Scientist: The target is an ATP-binding protein from Bifidobacterium bifidum: MRRLCDALREELAGKGFHGGFALHDNGLMEDIDPDHMTLLGELLNEIAHNIIRHCPAGCEFDCSVMLHDDVAEVTQYNSVTHPADKSETAVSTRMGLGLCRDRLLHIGGMLRTEVEDGTWMLYARVPLTHQT

The starting nanobody, numbered sequentially, is: EVQLVESGGGLVQPGGSLRLSCAASGRTSGIIKMGWFRQAPGKGRELVASIVVRFNIIYYPDSVEGRFTISRDNAKRMVYLQMNSLRAEDTAVYYCAALSIVRFGRNTLYWGQGTQVTVSS

Backbone model:
């Protein structure tokens, strides 16, 4: 997980986006489901793609991934110089987050997004252990 | 920088209640998430409550759900933990924590020094 966060941070910086992509590891349980960890990785990739597609170069962002016990919590912010959801491109990119949201709900997680005061905000909770 | 100061810990009988307070000072405008962790002797820190400020999303683990309530007073820069129906296993040092973005690209997790809660008959 740390290598992915570092790689995404470097990719975004190389494309002219300013911000952080931090991992805070407070200890995980030993029985981590690899499919749920893969879903977390796919969510982080989709977040990075949304920054690239919806933020002009020089847009500021921050993504925080907190791992604790059997859950990952993702909090992501970026400034919006244009309305994030006003174009056909925005609709197309939102399909990827919509698919992530559906998969998260299926495993007992959640994904919420909002635009307020010129700021895009995302919160996700990803269960990392199998929950029936 | 953010400073966190906990208060309200103490000795209480099983079934009793305590209210913990956490005062945040310094550059608090960048705080995006706050929470309470606890650490019993010989164990790691365990999350017992969190609140995501902008979404007002609250999380409790099963061990405390229904007994503990987190709340926030934004005007006073305070976070509270109301602990009801306390049990011996709730005995721990309780820490306030805040995730802060001072500016984009500089998120930091801050900790208070902790307050002792002891549940004993």
């Amino acid at each position: 997980m740390r290598r992915l966060c570092d790689a995404l941070r470097e990719e975004l910086a190389g494309k002219g986006f300013h911000g952080g992509f931090a991992l805070h590891d407070n200890g995980l349980m030993e029985d981590i489901d690899p499919d749920h960890m893969t879903l977390l990785g796919e969510l982080l990739n989709e977040i990075a793609h949304n920054i690239i597609r919806h933020c002009p170069a020089g847009c500021e962002f921050d993504c925080s991934v907190m791992l604790h016990d059997d859950v990952a919590e993702v909090t992501q912010y970026n400034s919006v110089t244009h309305p994030a959801d006003k174009s056909e491109t925005a609709v197309s990119t939102r399909m990827g987050l919509g698919l992530c949201r559906d998969r998260l709900l299926h495993i007992g997680g959640m994904l919420r997004t909002e635009v307020e005061d010129g700021t895009w905000m995302l919160y996700a909770r990803v269960p990392l252990t199998h929950q029936t | 920088e953010v400073q966190l100061v906990e208060s309200g810990g103490g000795l209480v009988q099983p079934g009793g209640s305590l209210r913990l307070s956490c005062a945040a000072s310094g550059r608090t405008s960048g705080i995006i998430k706050m929470g309470w962790f606890r650490q019993a002797p010989g164990k790691g820190r365990e999350l017992v409550a969190s609140i995501v400020v902008r979404f007002n999303i609250i999380y409790y683990p099963d061990s405390v759900e229904g007994r503990f309530t987190i709340s926030r007073d934004n005007a006073k820069r305070m976070v509270y933990l109301q602990m009801n129906s306390l049990r011996a296993e709730d005995t721990a040092v309780y820490y306030c924590a805040a995730l802060s973005i001072v500016r984009f690209g500089r998120n930091t997790l801050y900790w208070g020094q902790g307050t002792q809660v002891t549940v004993s008959s």

Colleague: All structures and binding effects here are predicted, not measured.

Scientist: What do Ser50Ala and Tyr59Asn in CDR2 do, together with Gly105Pro in CDR3?

Colleague: The starting nanobody has no reliable placement, so its contacts are unknown. Predicted affinity decreases. The variant cannot be placed either, leaving no structural explanation.

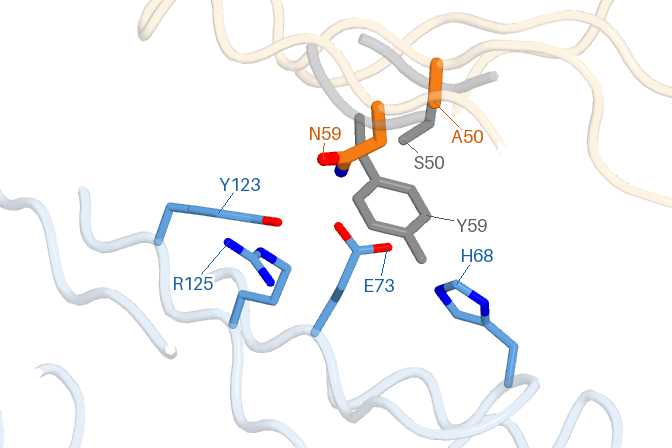
Tyr59Asn and Ser50Ala near target His68, Glu73, Tyr123 and Arg125, with old side chains gray, new ones orange and target residues blue. Only one of the repeated predictions is pictured each time, with dashes for its possible hydrogen bonds; a bond that most other predictions lack is treated as absent in the text.

Scientist: And Ile32Thr in CDR1 with Arg54Ile in CDR2?

Colleague: Computed binding is about unchanged and the placement remains uncertain, so we keep the starting sequence.

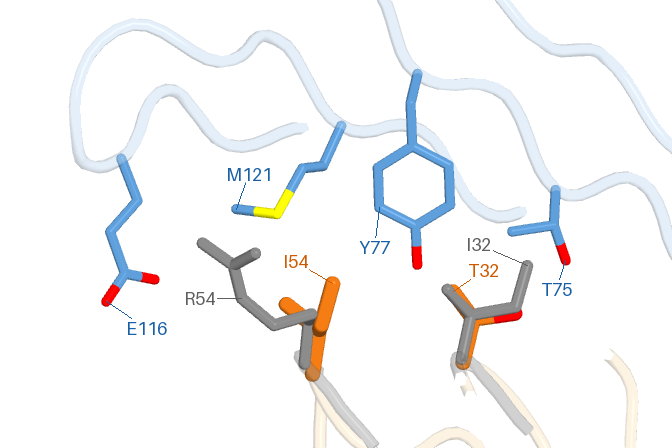
Arg54Ile and Ile32Thr with target Thr75, Tyr77, Glu116 and Met121.

Scientist: What about Val52Gln and Phe55Gln in CDR2, plus Asn107Val in CDR3?

Colleague: The calculation disfavors this step, again without dependable contacts to interpret.

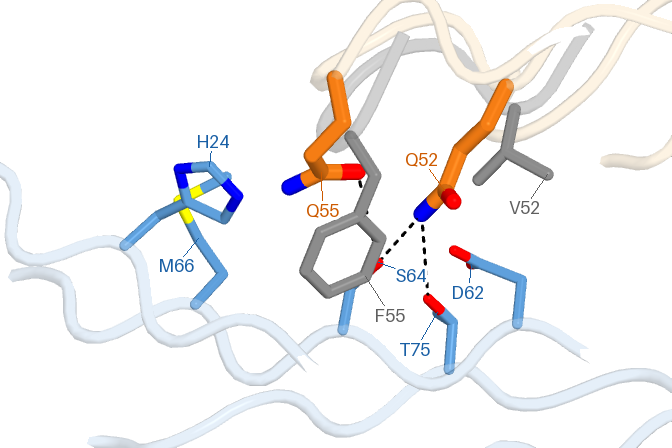
Phe55Gln and Val52Gln near target His24, Asp62 and Met66, with the old binder overlaid on the new pose.

Scientist: Suppose we make Phe55Met alone.

Colleague: Predicted affinity increases greatly, making this the current lead. A defined pose emerges, with Met55 against target Arg112, Thr113, Glu114, Met121, Leu122 and Tyr123. Its flexible, nonpolar chain probably fits these strands better than a rigid ring.

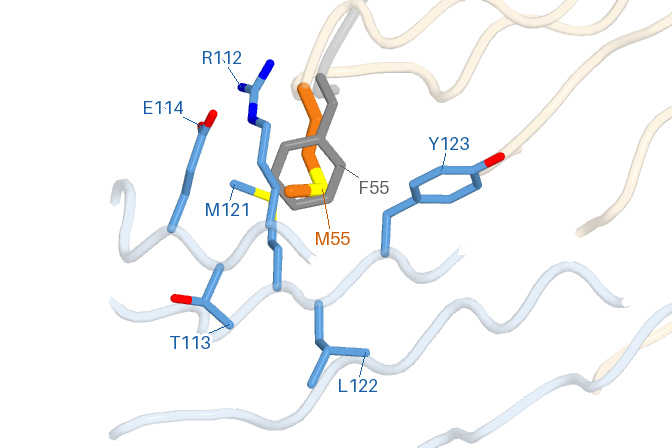
Phe55Met with target Arg112, Glu114, Met121 and Tyr123.

Scientist: Leu99 in CDR3 rests on target His24. What does Leu99Trp do?

Colleague: Computed binding goes down. Tryptophan meets target Met66 instead of His24, and may be too bulky to keep the original fit.

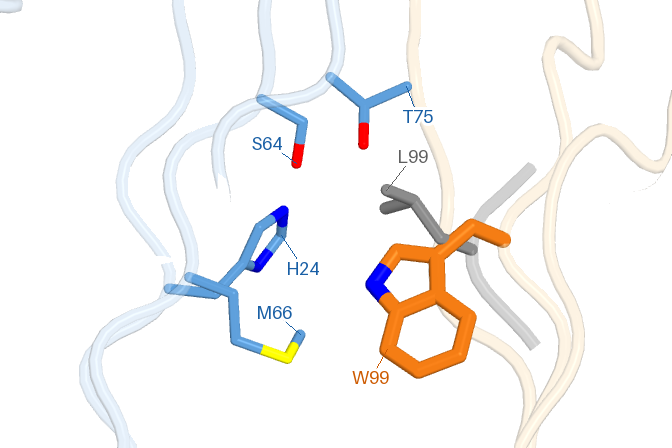
Leu99Trp with target His24 and Met66.

Scientist: Take Arg54Lys, Met55Leu and Gly105Tyr. Arg54 touches target Met121, Met55 holds its patch, and Gly105 grazes target Gly19, Gly20, Phe61 and Asp62.

Colleague: Together they are predicted to be very damaging. The defined pose disappears. Losing methionine is a plausible cause, though the other substitutions may contribute.

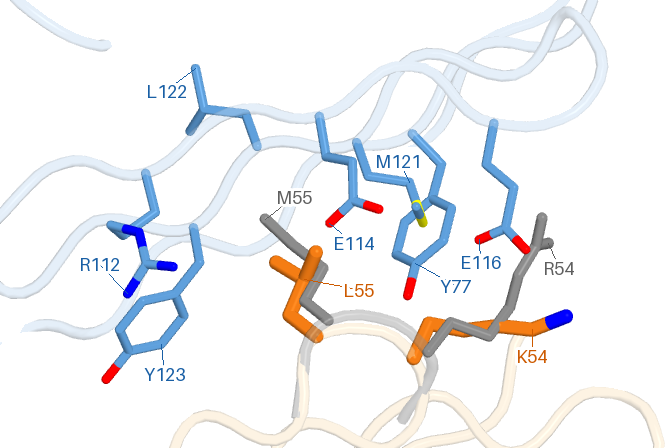
Met55Leu and Arg54Lys with target Arg112, Glu116, Met121 and Tyr123.

Scientist: How about Arg54Tyr, Tyr59Phe and, in CDR3, Phe104His? The old residues contact target Met121, Val71 with Arg125, and Glu60, respectively.

Colleague: Predicted affinity decreases sharply. Tyr54 keeps Met121, Phe59 adds target His68, and His104 only skims Glu60. These modest changes hardly explain the drop.

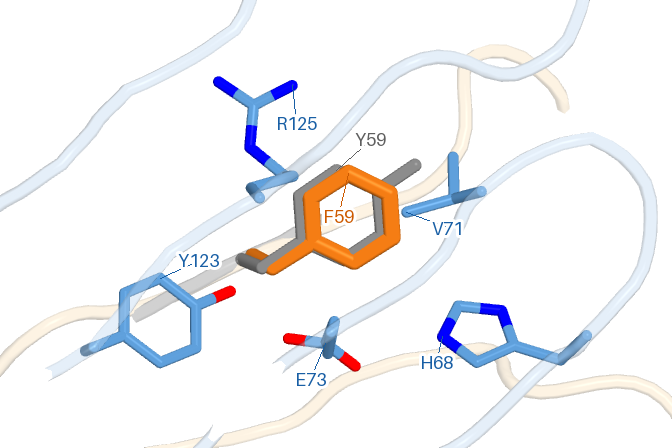
Tyr59Phe with target His68, Val71 and Arg125.

Scientist: Consider Ile32Leu, Gly105Phe and Leu109Phe. Ile32 lies on target Tyr77, Gly105 brushes the target, and CDR3's Leu109 contacts target His24 and Met66.

Colleague: The calculation strongly disfavors them. Leu32 and Phe109 keep those partners, and Arg54 gains a salt bridge to target Asp117, but Phe105 has no lasting contact. The loop may need glycine's small size or flexibility there.

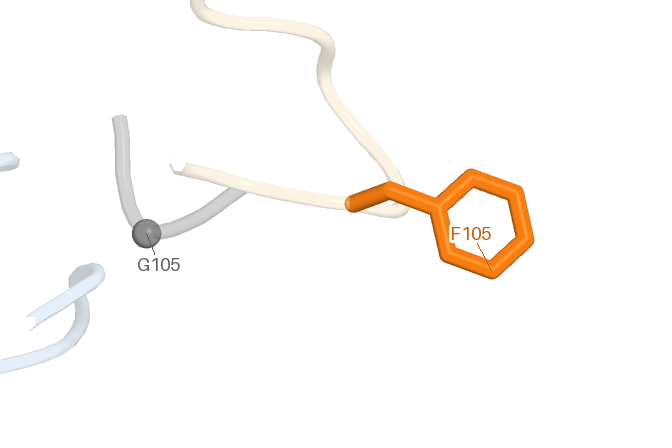
Gly105Phe, with the old binder overlaid on the new pose and no target residue near enough to draw.

Scientist: What about Phe104Trp and Leu109Gln, where the old residues touch target Glu60 and the His24–Met66 pair, respectively?

Colleague: Computed binding goes up, and both enter the current lead. Trp104 spreads across target Glu60, Phe61, Asp62 and Tyr77. Gln109 keeps leucine's partners and hydrogen-bonds to target Asn26, which framework Trp111 now touches too. Either the broader ring or the added amide could be responsible.

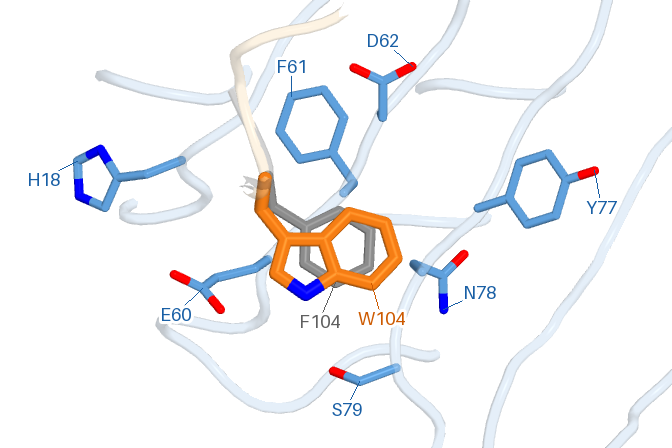
Phe104Trp with target Glu60, Phe61, Asp62 and Tyr77.

Scientist: Then Lys33Gln in CDR1 with Trp104Gly? Lys33 forms a salt bridge with target Glu73, and Trp104 has those broad contacts.

Colleague: This is predicted to be advantageous and becomes the current lead. Gln33 hydrogen-bonds to Glu73, while Gly104 makes no persistent contact. The contacts don't explain the gain, but the ring and the positive charge appear dispensable together.

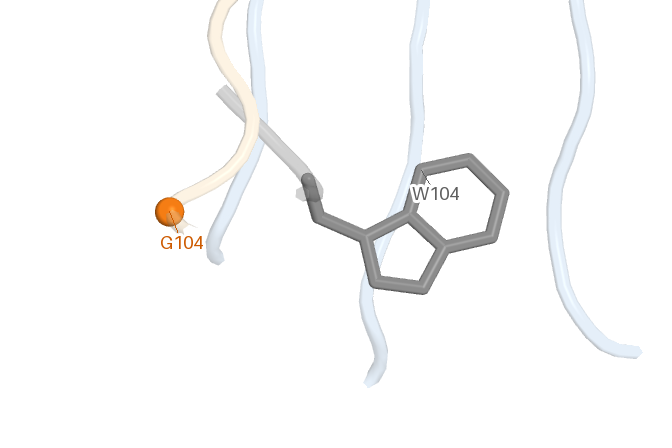
Trp104Gly, with the old binder overlaid on the new pose and no target residue near enough to draw.

Scientist: What of Ile101Tyr and Asn107Gln in CDR3? Ile101 touches target Asp62 and Tyr77. Asn107 touches target Ala22 and hydrogen-bonds to His24, Asp62 and Ser64.

Colleague: Predicted affinity holds steady, so the lead stays. Tyr101 gives up Tyr77 and hydrogen-bonds to target Glu60. Gln107 keeps the network and adds the backbone of target Cys63. The extra bonds may only repay the cost of shedding water.

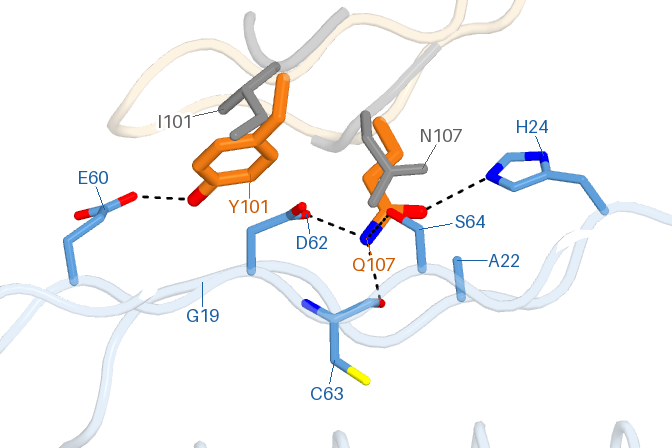
Asn107Gln and Ile101Tyr with target His24, Glu60, Asp62, Cys63 and Ser64.

Scientist: Ile58 in CDR2 just brushes target Arg125. How does Ile58Glu fare?

Colleague: It is predicted to be tolerated, without displacing the lead. Glu58 bonds to Arg125 through its own backbone rather than by a salt bridge, so the side chain probably matters little.

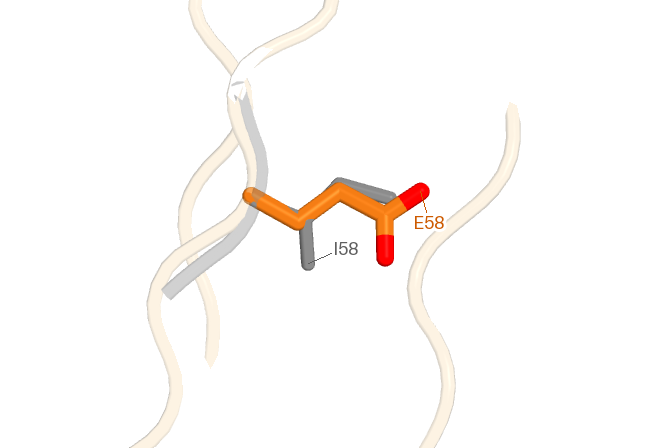
Ile58Glu, with no target residue near enough to draw.

Scientist: And Ile32Leu, Ser50Arg and Ile101Met? Ser50 hydrogen-bonds to target Glu73, both isoleucines touch target Tyr77, and Ile101 also meets Asp62.

Colleague: Computed binding goes down steeply. Leu32 keeps Tyr77, while Met101 retains only Asp62. Arg50 forms a salt bridge with Glu73, but binder Gln33, Leu47 and Arg54 lose their bonds to target Glu73, Asp69 and Glu116, respectively. Arginine may crowd a spot suited to serine.

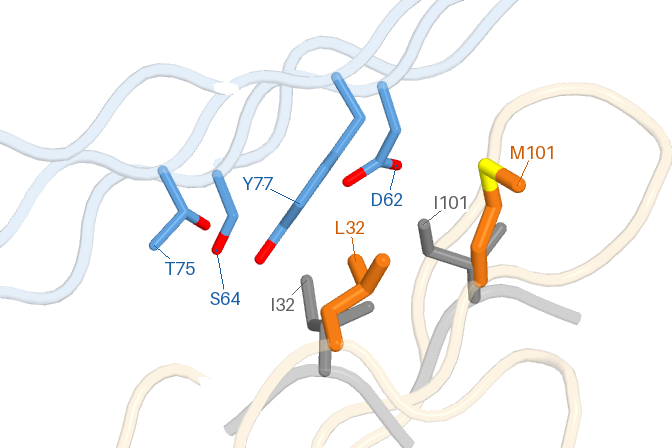
Ile32Leu and Ile101Met with target Asp62 and Tyr77.

Scientist: Take Ser50Gly, Gly105Asn and Asn107Thr. Ser50 bonds to target Glu73, Gly105 skims target Gly19, Gly20 and Asp62, and Asn107 has its polar network.

Colleague: Predicted affinity decreases greatly. The pose shifts, Gly50 loses Glu73, and Asn105 and Thr107 make only glancing contacts. Hydrogen bonds from binder Gln33, Leu47 and Arg54 also vanish. Removing serine's hydroxyl or enlarging residue 105 might unseat the binder.

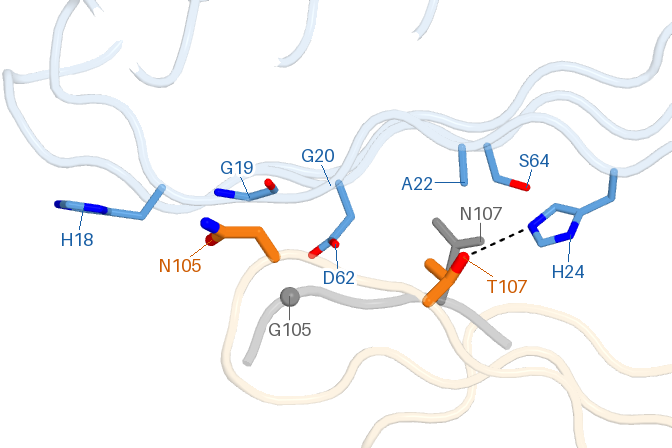
Asn107Thr and Gly105Asn with target Gly19, His24, Asp62 and Ser64.

Scientist: What about Leu99Ile, Arg106Leu and Asn107Thr, all in CDR3? Leu99 touches target His24, Arg106 has no regular partner, and Asn107 bonds to target His24, Asp62 and Ser64.

Colleague: The calculation favors this step, and it becomes the current lead. Ile99 reaches both His24 and target Met66, Leu106 grazes target Gly20, and Thr107 bonds to His24 and Ser64. Better packing may outweigh framework Glu46 now approaching the like-charged target Asp69. No substitution earns sole credit, but Thr107 seems unlikely to explain the previous drop by itself.

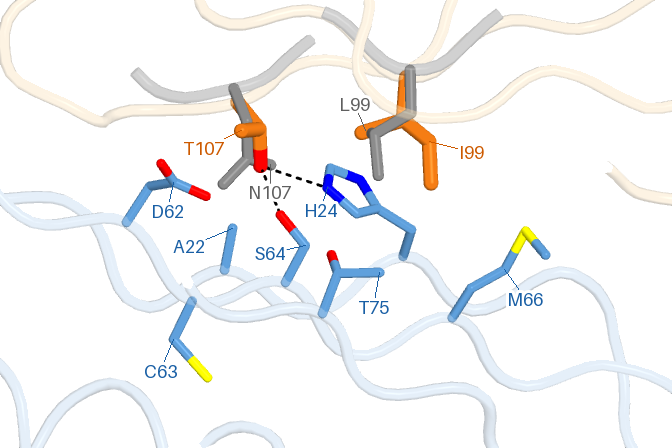
Asn107Thr and Leu99Ile with target His24, Ser64 and Met66.

Scientist: And Arg54Leu with Tyr59Phe? Arg54 forms a salt bridge with target Glu116 and touches Thr119 and Met121. Tyr59 lies against target His68 and Arg125.

Colleague: Computed binding hardly moves, and the lead stands. Leu54 contacts target Tyr77 and Met121, perhaps offsetting the lost salt bridge. Phe59 keeps both partners, suggesting the hydroxyl is optional.

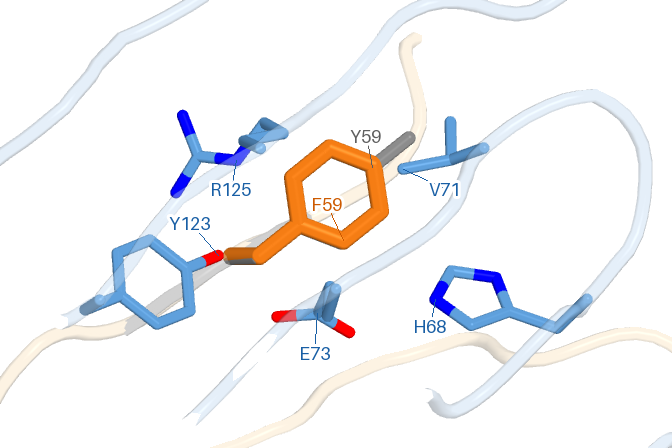
Tyr59Phe with target His68 and Arg125.

Scientist: How about Ile32Leu, Ile58Val and Thr108Ile? Ile32 touches target Tyr77, Ile58's backbone bonds to target Arg125, and CDR3's Thr108 brushes target His24.

Colleague: They are predicted to be tolerated, with no gain, and are not carried forward. Those contacts persist, and binder Glu46 no longer sits close to target Asp69. Leu32 therefore seems an unlikely main cause of the earlier losses.

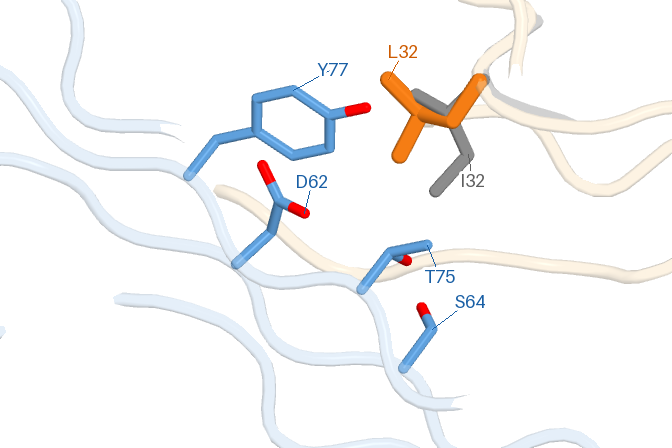
Ile32Leu with target Asp62, Thr75 and Tyr77.

Scientist: Which design is best overall?

Colleague: The one carrying Lys33Gln, Phe55Met, Leu99Ile, Phe104Gly, Arg106Leu, Asn107Thr and Leu109Gln. It has a confidently modelled interface and far higher predicted affinity than the start: EVQLVESGGGLVQPGGSLRLSCAASGRTSGIIQMGWFRQAPGKGRELVASIVVRMNIIYYPDSVEGRFTISRDNAKRMVYLQMNSLRAEDTAVYYCAAISIVRGGLTTQYWGQGTQVTVSS

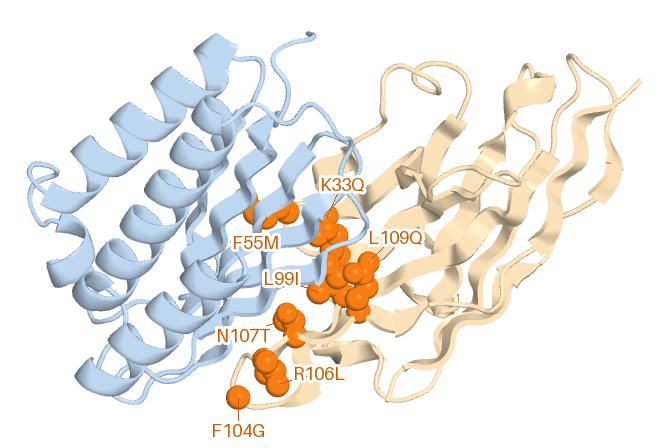
The final complex, with the target pale blue, the binder pale orange and side chains that differ from the start as orange spheres.

Scientist: What does this target want from a binder?

Colleague: Most clearly, the predictions favor flexible, nonpolar methionine at binder position 55, against target Arg112, Glu114 and Met121 through Tyr123. Around it, the favored design sets aliphatic Ile32, Val52 and Ile57 on the target's strands, an aromatic ring at 59 against target His68 and Arg125, and small, polar Ser50 on target Glu73.

In CDR3, they favor aliphatic Ile99 on target His24 and Met66, a hydrogen-bonding side chain at 107 for target His24 and Ser64, and Gln109's amide for target Asn26. Binder Gly105 pairs backbones with target Gly20.

They disfavor tryptophan at 99 and every tested replacement of Ser50 or Gly105, although those two never change alone. Extra contacts or salt bridges are no guarantee of better computed binding, especially when neighboring bonds are lost.